# Replacements in a minibinder against receptor-type tyrosine-protein phosphatase beta

The target is a fibronectin type-III domain of human receptor-type tyrosine-protein phosphatase beta.

Target sequence: PASVSHLRGSNRNTTDSLWFNWSPASGDFDFYELILYNPNGTKKENWKDKDLTEWRFQGLVPGRKYVLWVVTHSGDLSNKVTAESRTA

Starting binder: SIVSEEDLDVDEDDPNYVEKMARLVRKLAKLSDQELKELAKKMSLAQIFQMIKGIARHKKNKKIFERFLAMLPELERKYGSFFVKKLANQ

Co-folded model of the target and the binder:
């Protein structure tokens, strides 16, 4: 499956949230897996419908760098793109 | 014990995730197999996967986890190894 494009993040001047947005993946796929990795190695995993183009992660630590994986899934096949952003 | 659309809007980045997921599991445990099957038909794939992952968080939920997967044989066939990998990472 294709990956999403134009994945980017922003803290929107907040200390506890990050917004990530993207352009939808083209072609057939079933859903997105969103995996947010924080600096201590733990992660948050969410499953989202294919029409989603933005998600806000909340409850984050101020001044911390996070990396988001956006994974498109179609059965056994997957593709990913990553982006990083930092809370204020 | 009717599961609403709001009950299905549960994700790990919600600060109340643990409480909301526990409440949802208790509601699911009250449903008959037929009611659970009908609920699963109304859910998107993303909602189903989110619910399965949340159920699998705790070993005590093994019975409801197995009941739910039994309602979704085509999904289990297509994604069953994926679920096992996710459980192993818990």
């Amino acid at each position: 499956p294709a990956s999403v494009s134009h994945l980017r993040g922003s803290n929107r001047n907040t200390t506890d949230s990050l917004w990530f947005n993207w352009s939808p993946a083209s072609g057939d796929f079933d859903f997105y897996e969103l995996i947010l990795y924080n600096p201590n190695g733990t992660k948050k995993e969410n499953w989202k419908d294919k029409d989603l183009t933005e998600w806000r992660f909340q409850g984050l630590v101020p001044g911390r760098k996070y990396v988001l994986w956006v994974v498109t899934h179609s059965g056994d096949l997957s593709n990913k793109v990553t982006a990083e952003s930092r809370t204020a | 014990s009717i599961v609403s659309e709001e009950d299905l809007d549960v994700d790990e980045d919600d600060p109340n995730y643990v409480e909301k997921m526990a409440r949802l599991v208790r509601k699911l445990a009250k449903l008959s197999d037929q009611e659970l099957k009908e609920l699963a038909k109304k859910m998107s794939l993303a909602q189903i996967f989110q619910m399965i992952k949340g159920i699998a968080r705790h070993k005590k939920n093994k019975k409801i986890f197995e009941r739910f997967l039994a309602m979704l044989p085509e999904l289990e066939r297509k994604y069953g190894s994926f679920f096992v990998k996710k459980l192993a990472n818990q």

All structures and changes in binding described here come from computation, not measurement.

## D13E and P15L

In a binder loop, D13 hydrogen-bonds to target W55 and rests against F57, while P15 grazes target Q58. Replacing both weakens predicted binding, so the starting design remains the running best. The mutant cannot be placed reliably on the target. A longer acid or the loss of proline's rigidity may disturb the loop.

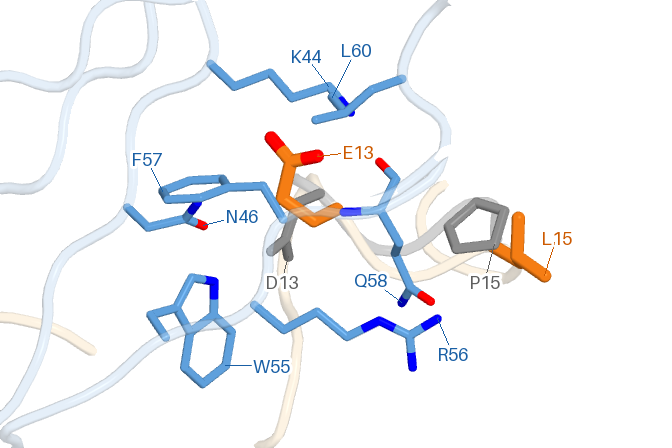
D13E and P15L are overlaid on the earlier pose near target W55, F57 and Q58, with old side chains gray, new ones orange and target residues blue. In every panel, a dashed line is a polar contact in that particular model; the text counts only contacts that most of the models share.

## E12M, S44N and Q50V

Binder loop residues E12 and S44 hydrogen-bond to the target's E45 backbone and D49, respectively, and Q50 in helix 3 bonds to the target's W47 backbone. This mutant underperforms in silico, with no dependable binding geometry. Valine's side chain cannot hydrogen-bond, which offers one possible explanation.

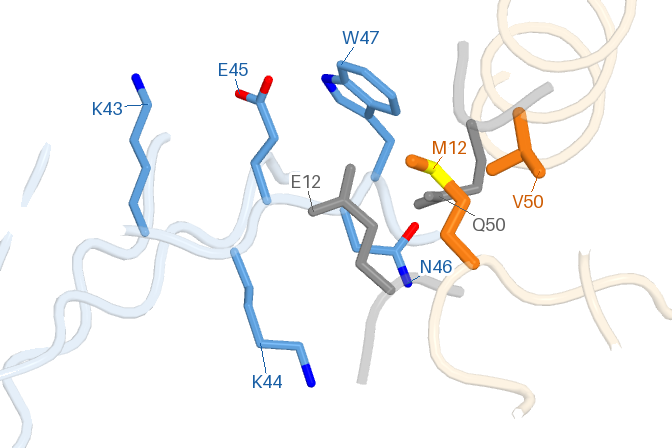
E12M and Q50V are shown with target E45, N46 and W47.

## E12M and K53H

Binder E12 bonds to the backbone of target E45, and K53 in helix 3 forms a salt bridge with that glutamate. Computed binding goes up sharply, and both replacements enter the running best.

M12 lies against target K44 and E45, keeping a backbone hydrogen bond to N46. H53 hydrogen-bonds to target E45 and touches W47. Binder Q50 gains hydrogen bonds and D11 a salt bridge, although K86 loses its salt bridges. A better fit along this target strand may explain the gain, but neither replacement is tested alone.

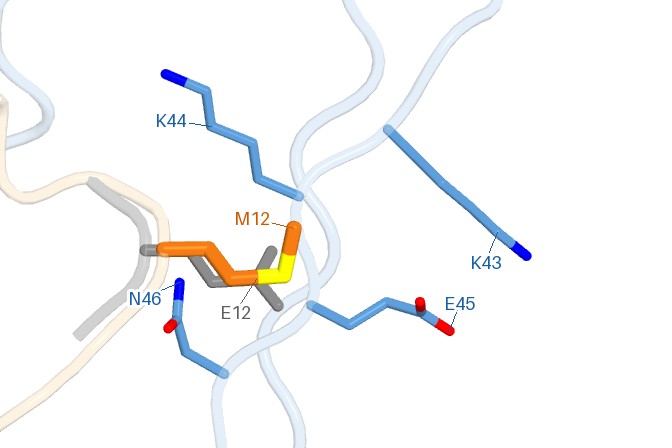
E12M is shown beside target K44, E45 and N46.

## D11N and F49M

Binder loop residue D11 touches target N46 and pairs with K48, while F49 in helix 3 meets target F31 and W47. The mutant is a better predicted binder, and both replacements are kept.

N11 hydrogen-bonds to target K48 and rests on W55, M49 retains both aromatic partners, and binder K86 regains its salt bridge to target E45. A neutral amide may suit the tryptophan's surroundings, or flexible methionine may fit the rings better.

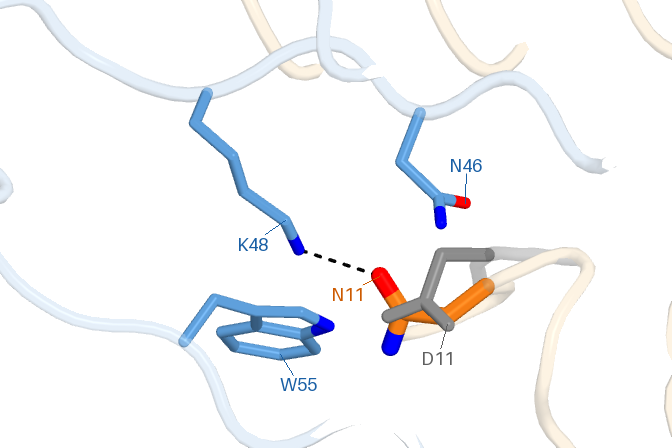
D11N is shown with target N46, K48 and W55.

## N11D and K78N

Binder N11 contacts target K48 and W55, and K78 in helix 5 forms a salt bridge with target D30. Predicted binding is much weaker. D11 pairs with target K48 but trades W55 for N46, and N78 makes no lasting contact. Either loss could contribute.

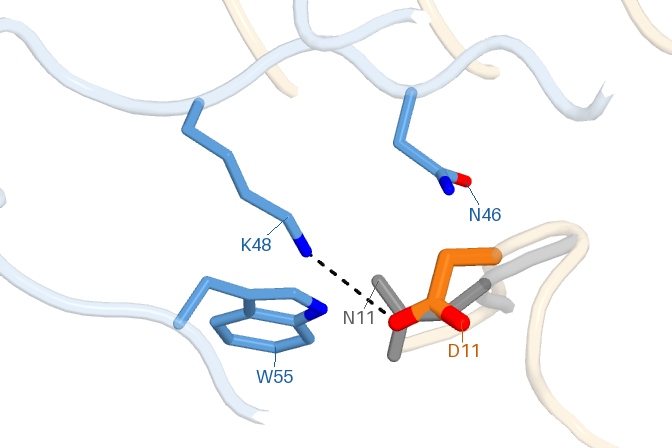
N11D appears among target N46, K48 and W55.

## A46K and H53K

In binder helix 3, A46 sits against target W47, K48 and D49, and H53 hydrogen-bonds to target E45. Computed binding falls steeply, and no reliable complex emerges. Lysine may be too large for the alanine's site, where it would also bring positive charge near target K48.

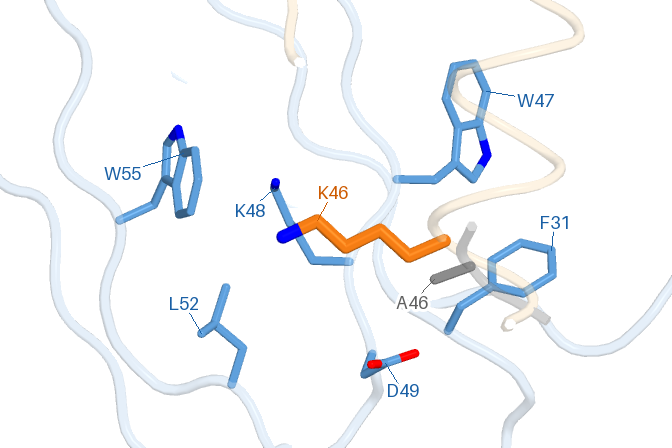
A46K is overlaid on the earlier pose beside target W47, K48 and D49.

## H53L and K78E

Binder H53 bonds to target E45, and binder K78 pairs with target D30. The mutant is a far poorer predicted binder, and its placement is uncertain. Plausibly, leucine forfeits a polar contact while glutamate repels the target's aspartate.

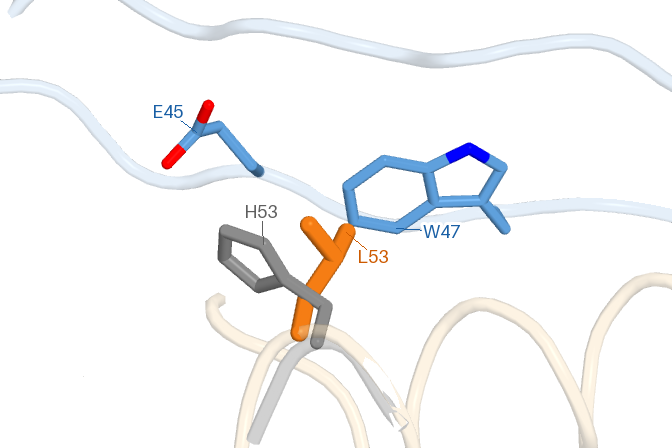
H53L is overlaid on the earlier pose near target E45 and W47.

## D13M, A46Q and R57K

Binder D13 now hydrogen-bonds to target N46 and the Q58 backbone. In helix 3, A46 adjoins target W47 through D49, and R57 brushes target E45. The mutant underperforms badly in silico and has no trustworthy pose. Lost loop hydrogen bonds or crowding at position 46 could be responsible.

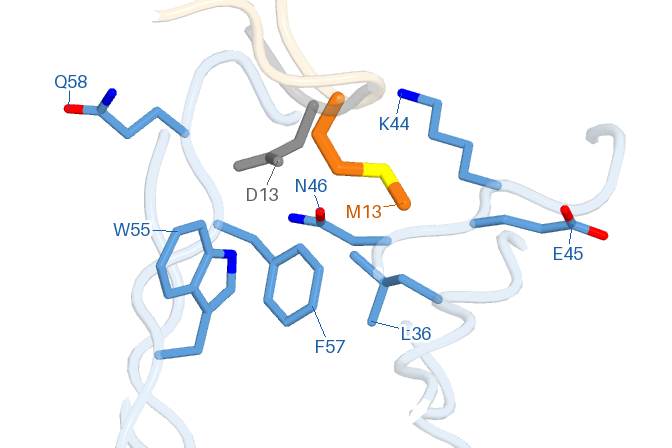
D13M is shown with target N46, F57 and Q58.

## N11D and Q50K

Binder N11 bonds to target K48, while Q50 bonds to the target backbone at E45 and W47. Predicted binding is far weaker, leaving the new contacts unresolved. Glutamine both donates and accepts hydrogen bonds, so lysine, which only donates, may match the strand poorly.

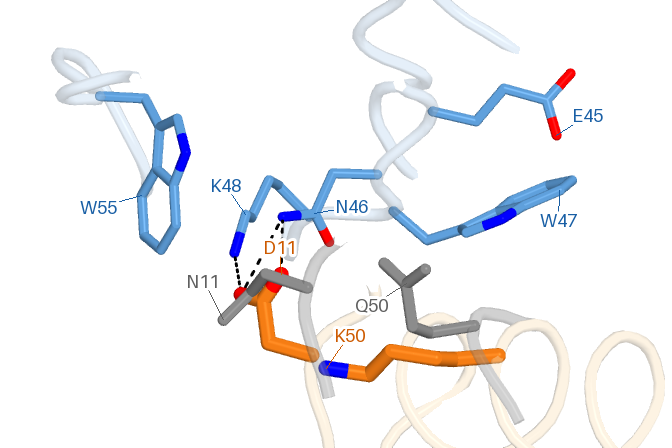
Q50K and N11D appear with target E45, W47, K48 and W55.

## D13A and F82W

Binder D13 contacts target N46, F57 and Q58, and F82 in helix 5 leans on target W47. Computed binding goes down greatly. A13 keeps only the F57 contact, W82 finds no steady partner, and binder N11 loses target K48 and W55. Alanine may loosen the loop, and tryptophan may be too bulky for the phenylalanine's place.

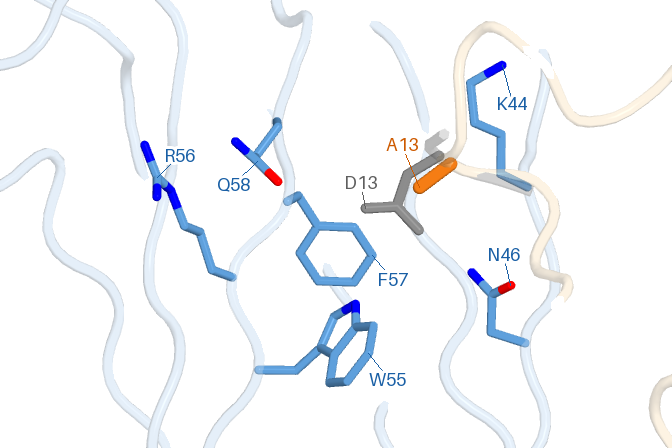
D13A is shown near target N46, F57 and Q58.

## V10H, M12E and S81R

In the binder loop, V10 grazes target N46 and M12 lies against target K44 and E45. S81 in helix 5 brushes target D76. The result is a much poorer predicted binder.

H10 and R81 make no persistent contacts, while E12 keeps methionine's partners and adds a hydrogen bond to the target's E45 backbone. These contacts do not readily explain so large a drop.

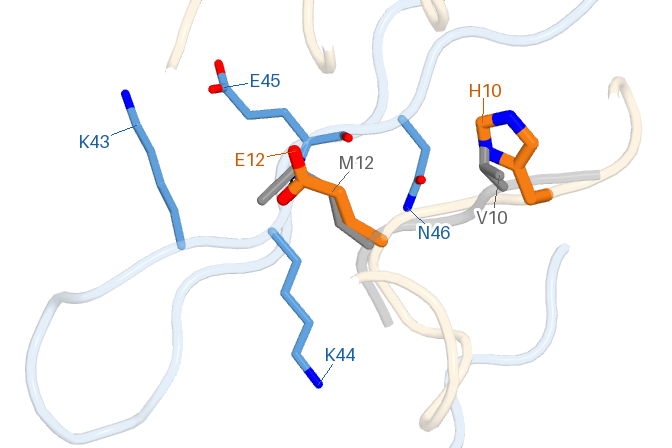
M12E and V10H appear beside target K44, E45 and N46.

## M12E, A46E and H53K

Binder M12 and H53 both touch target E45, and binder A46 adjoins target W47 through D49. Predicted binding weakens greatly, with no reliable pose. Glutamate at position 46 may crowd the site and repel target D49, although the two reversions could also matter.

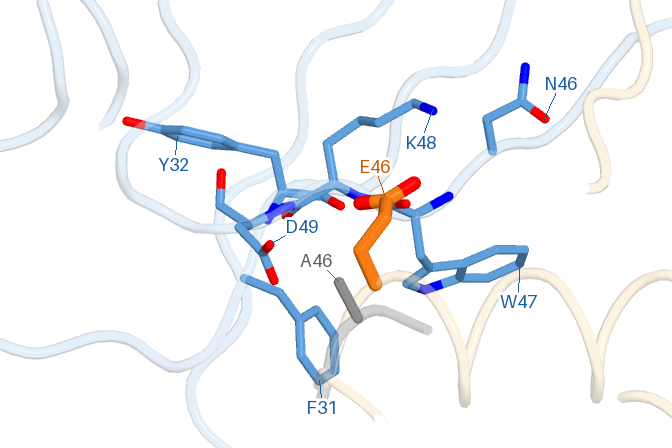
A46E is overlaid on the earlier pose near target W47, K48 and D49.

## N11D, Q50K and H53K

Binder N11, Q50 and H53 all hydrogen-bond to the target stretch from E45 to K48. In silico, the mutant underperforms by a wide margin and cannot be placed with confidence. N11D and Q50K fare similarly without H53K, so disruption by that pair may be sufficient.

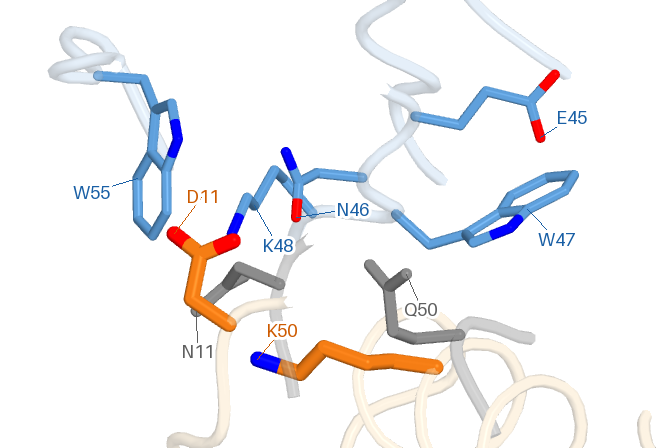
Q50K and N11D are shown along target E45 through K48.

## N11K and L45W

Binder N11 bonds to target K48, and L45 in helix 3 rests against target D30 and F31. Computed binding drops sharply. W45 keeps leucine's partners, but K11 sits near the like charge of target K48, and binder M12 and D13 lose their hydrogen bonds to target N46. Repulsion may be displacing the loop.

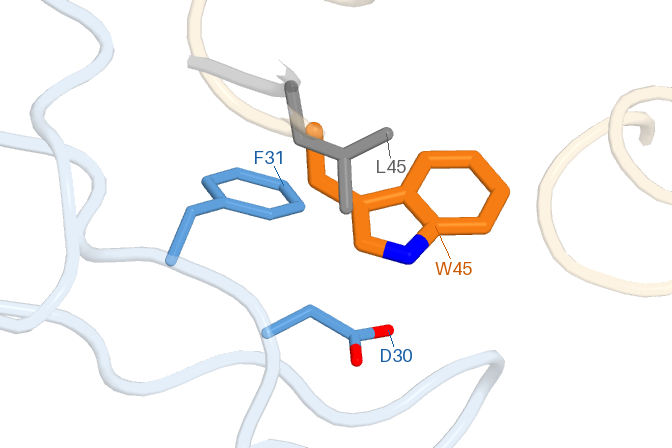
L45W is shown against target D30 and F31.

## M12E and A46E

Binder M12 contacts target K44 through N46, and binder A46 contacts target W47 through D49. Predicted binding is much weaker, and the geometry is unresolved. Since binder H53 is retained here, the loss does not require H53K. Size and charge at position 46 remain plausible causes.

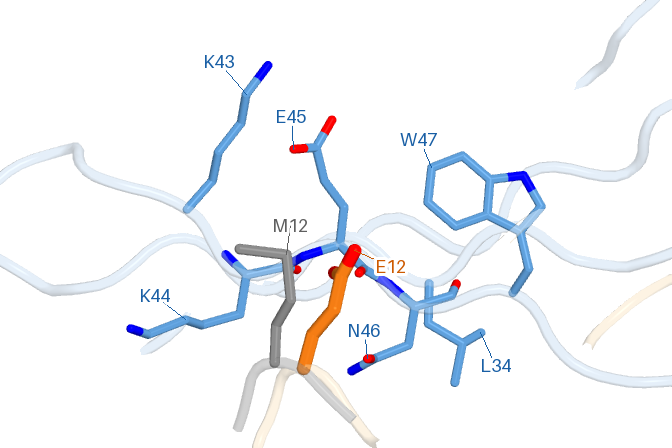
M12E is overlaid on the earlier pose beside target K44, E45 and N46.

## M12E, H58E and F83I

Binder M12 lies against target K44 and E45, whereas loop residue H58 and helix 5 residue F83 have no steady target partners. The mutant outperforms the running best in silico, and all three replacements are kept.

E12 adds a hydrogen bond to the target's E45 backbone, I83 grazes target W47, and E58 makes no lasting contact. Binder H53 loses its hydrogen bond to target E45. The contacts leave the gain unexplained, particularly as M12E also occurs in much poorer predicted binders.

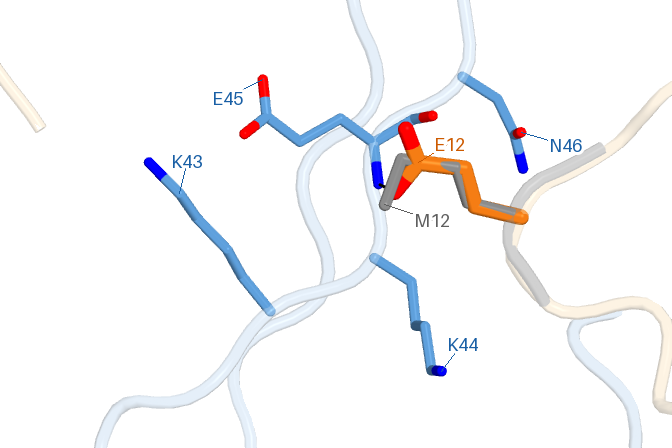
M12E is shown with target K43 through N46.

## L45V, A46N and M49V

Along binder helix 3, L45 touches target D30 and F31, A46 touches target K48 and D49, and M49 touches target F31 and W47. Computed binding goes down steeply, without a dependable complex. Short, branched valines may reach the rings poorly and destabilize the helix, while asparagine may crowd position 46.

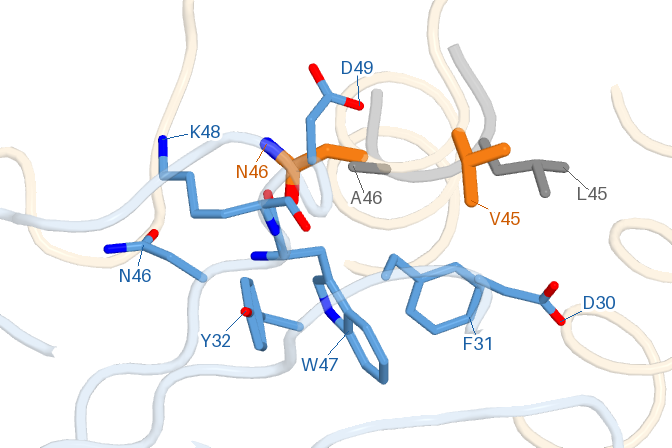
A46N and L45V are overlaid on the earlier pose near target D30, F31, K48 and D49.

## D14S and A46L

Binder loop residue D14 brushes target Q58, and A46 sits against target K48 and D49. This mutant is a far poorer predicted binder with no reliable placement. Like the charged and polar residues tried at position 46, leucine may simply be too large.

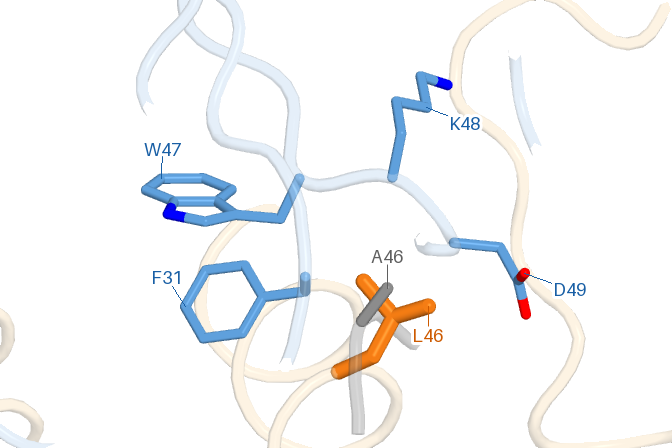
A46L is shown with target F31, W47, K48 and D49.

## The best design and what the target favors

The best design overall comes from the M12E, H58E and F83I mutant. It differs from the start by D11N, F49M, K53H, H58E and F83I, with position 12 back at glutamate. Its predicted binding is far stronger than the starting design's, and its interface is modelled with confidence.

Final binder: SIVSEEDLDVNEDDPNYVEKMARLVRKLAKLSDQELKELAKKMSLAQIMQMIHGIAREKKNKKIFERFLAMLPELERKYGSFIVKKLANQ

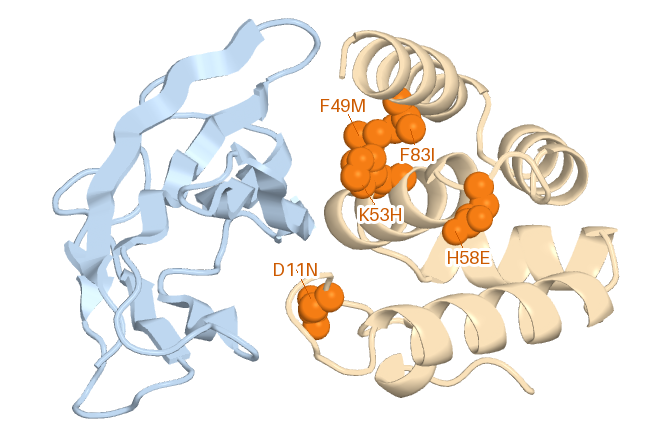
The final complex has the target in pale blue and the binder in pale orange, with side chains that differ from the start as orange spheres.

The predictions favor a binder loop that hydrogen-bonds along the target's strands. Asparagine at 11 meets target K48 and W55, and aspartate at 13 meets target N46, F57 and Q58. Position 12 accommodates glutamate or methionine, either of which can bond through its backbone to target N46.

On the helices, they favor hydrophobic side chains around the target's aromatic rings: binder L45, M49 and Y79 against target F31, and binder M49 and F82 against target W47. They also favor a small alanine at 46, glutamine at 50 for bonding to the target backbone, and histidine at 53 beside target E45. Binder K86 complements target E33 and E45.

The predictions argue against larger residues at binder position 46, lysine or aspartate at 11, and giving up D13, Q50 or K78. Because every mutant combines replacements, these preferences for individual positions remain inferences.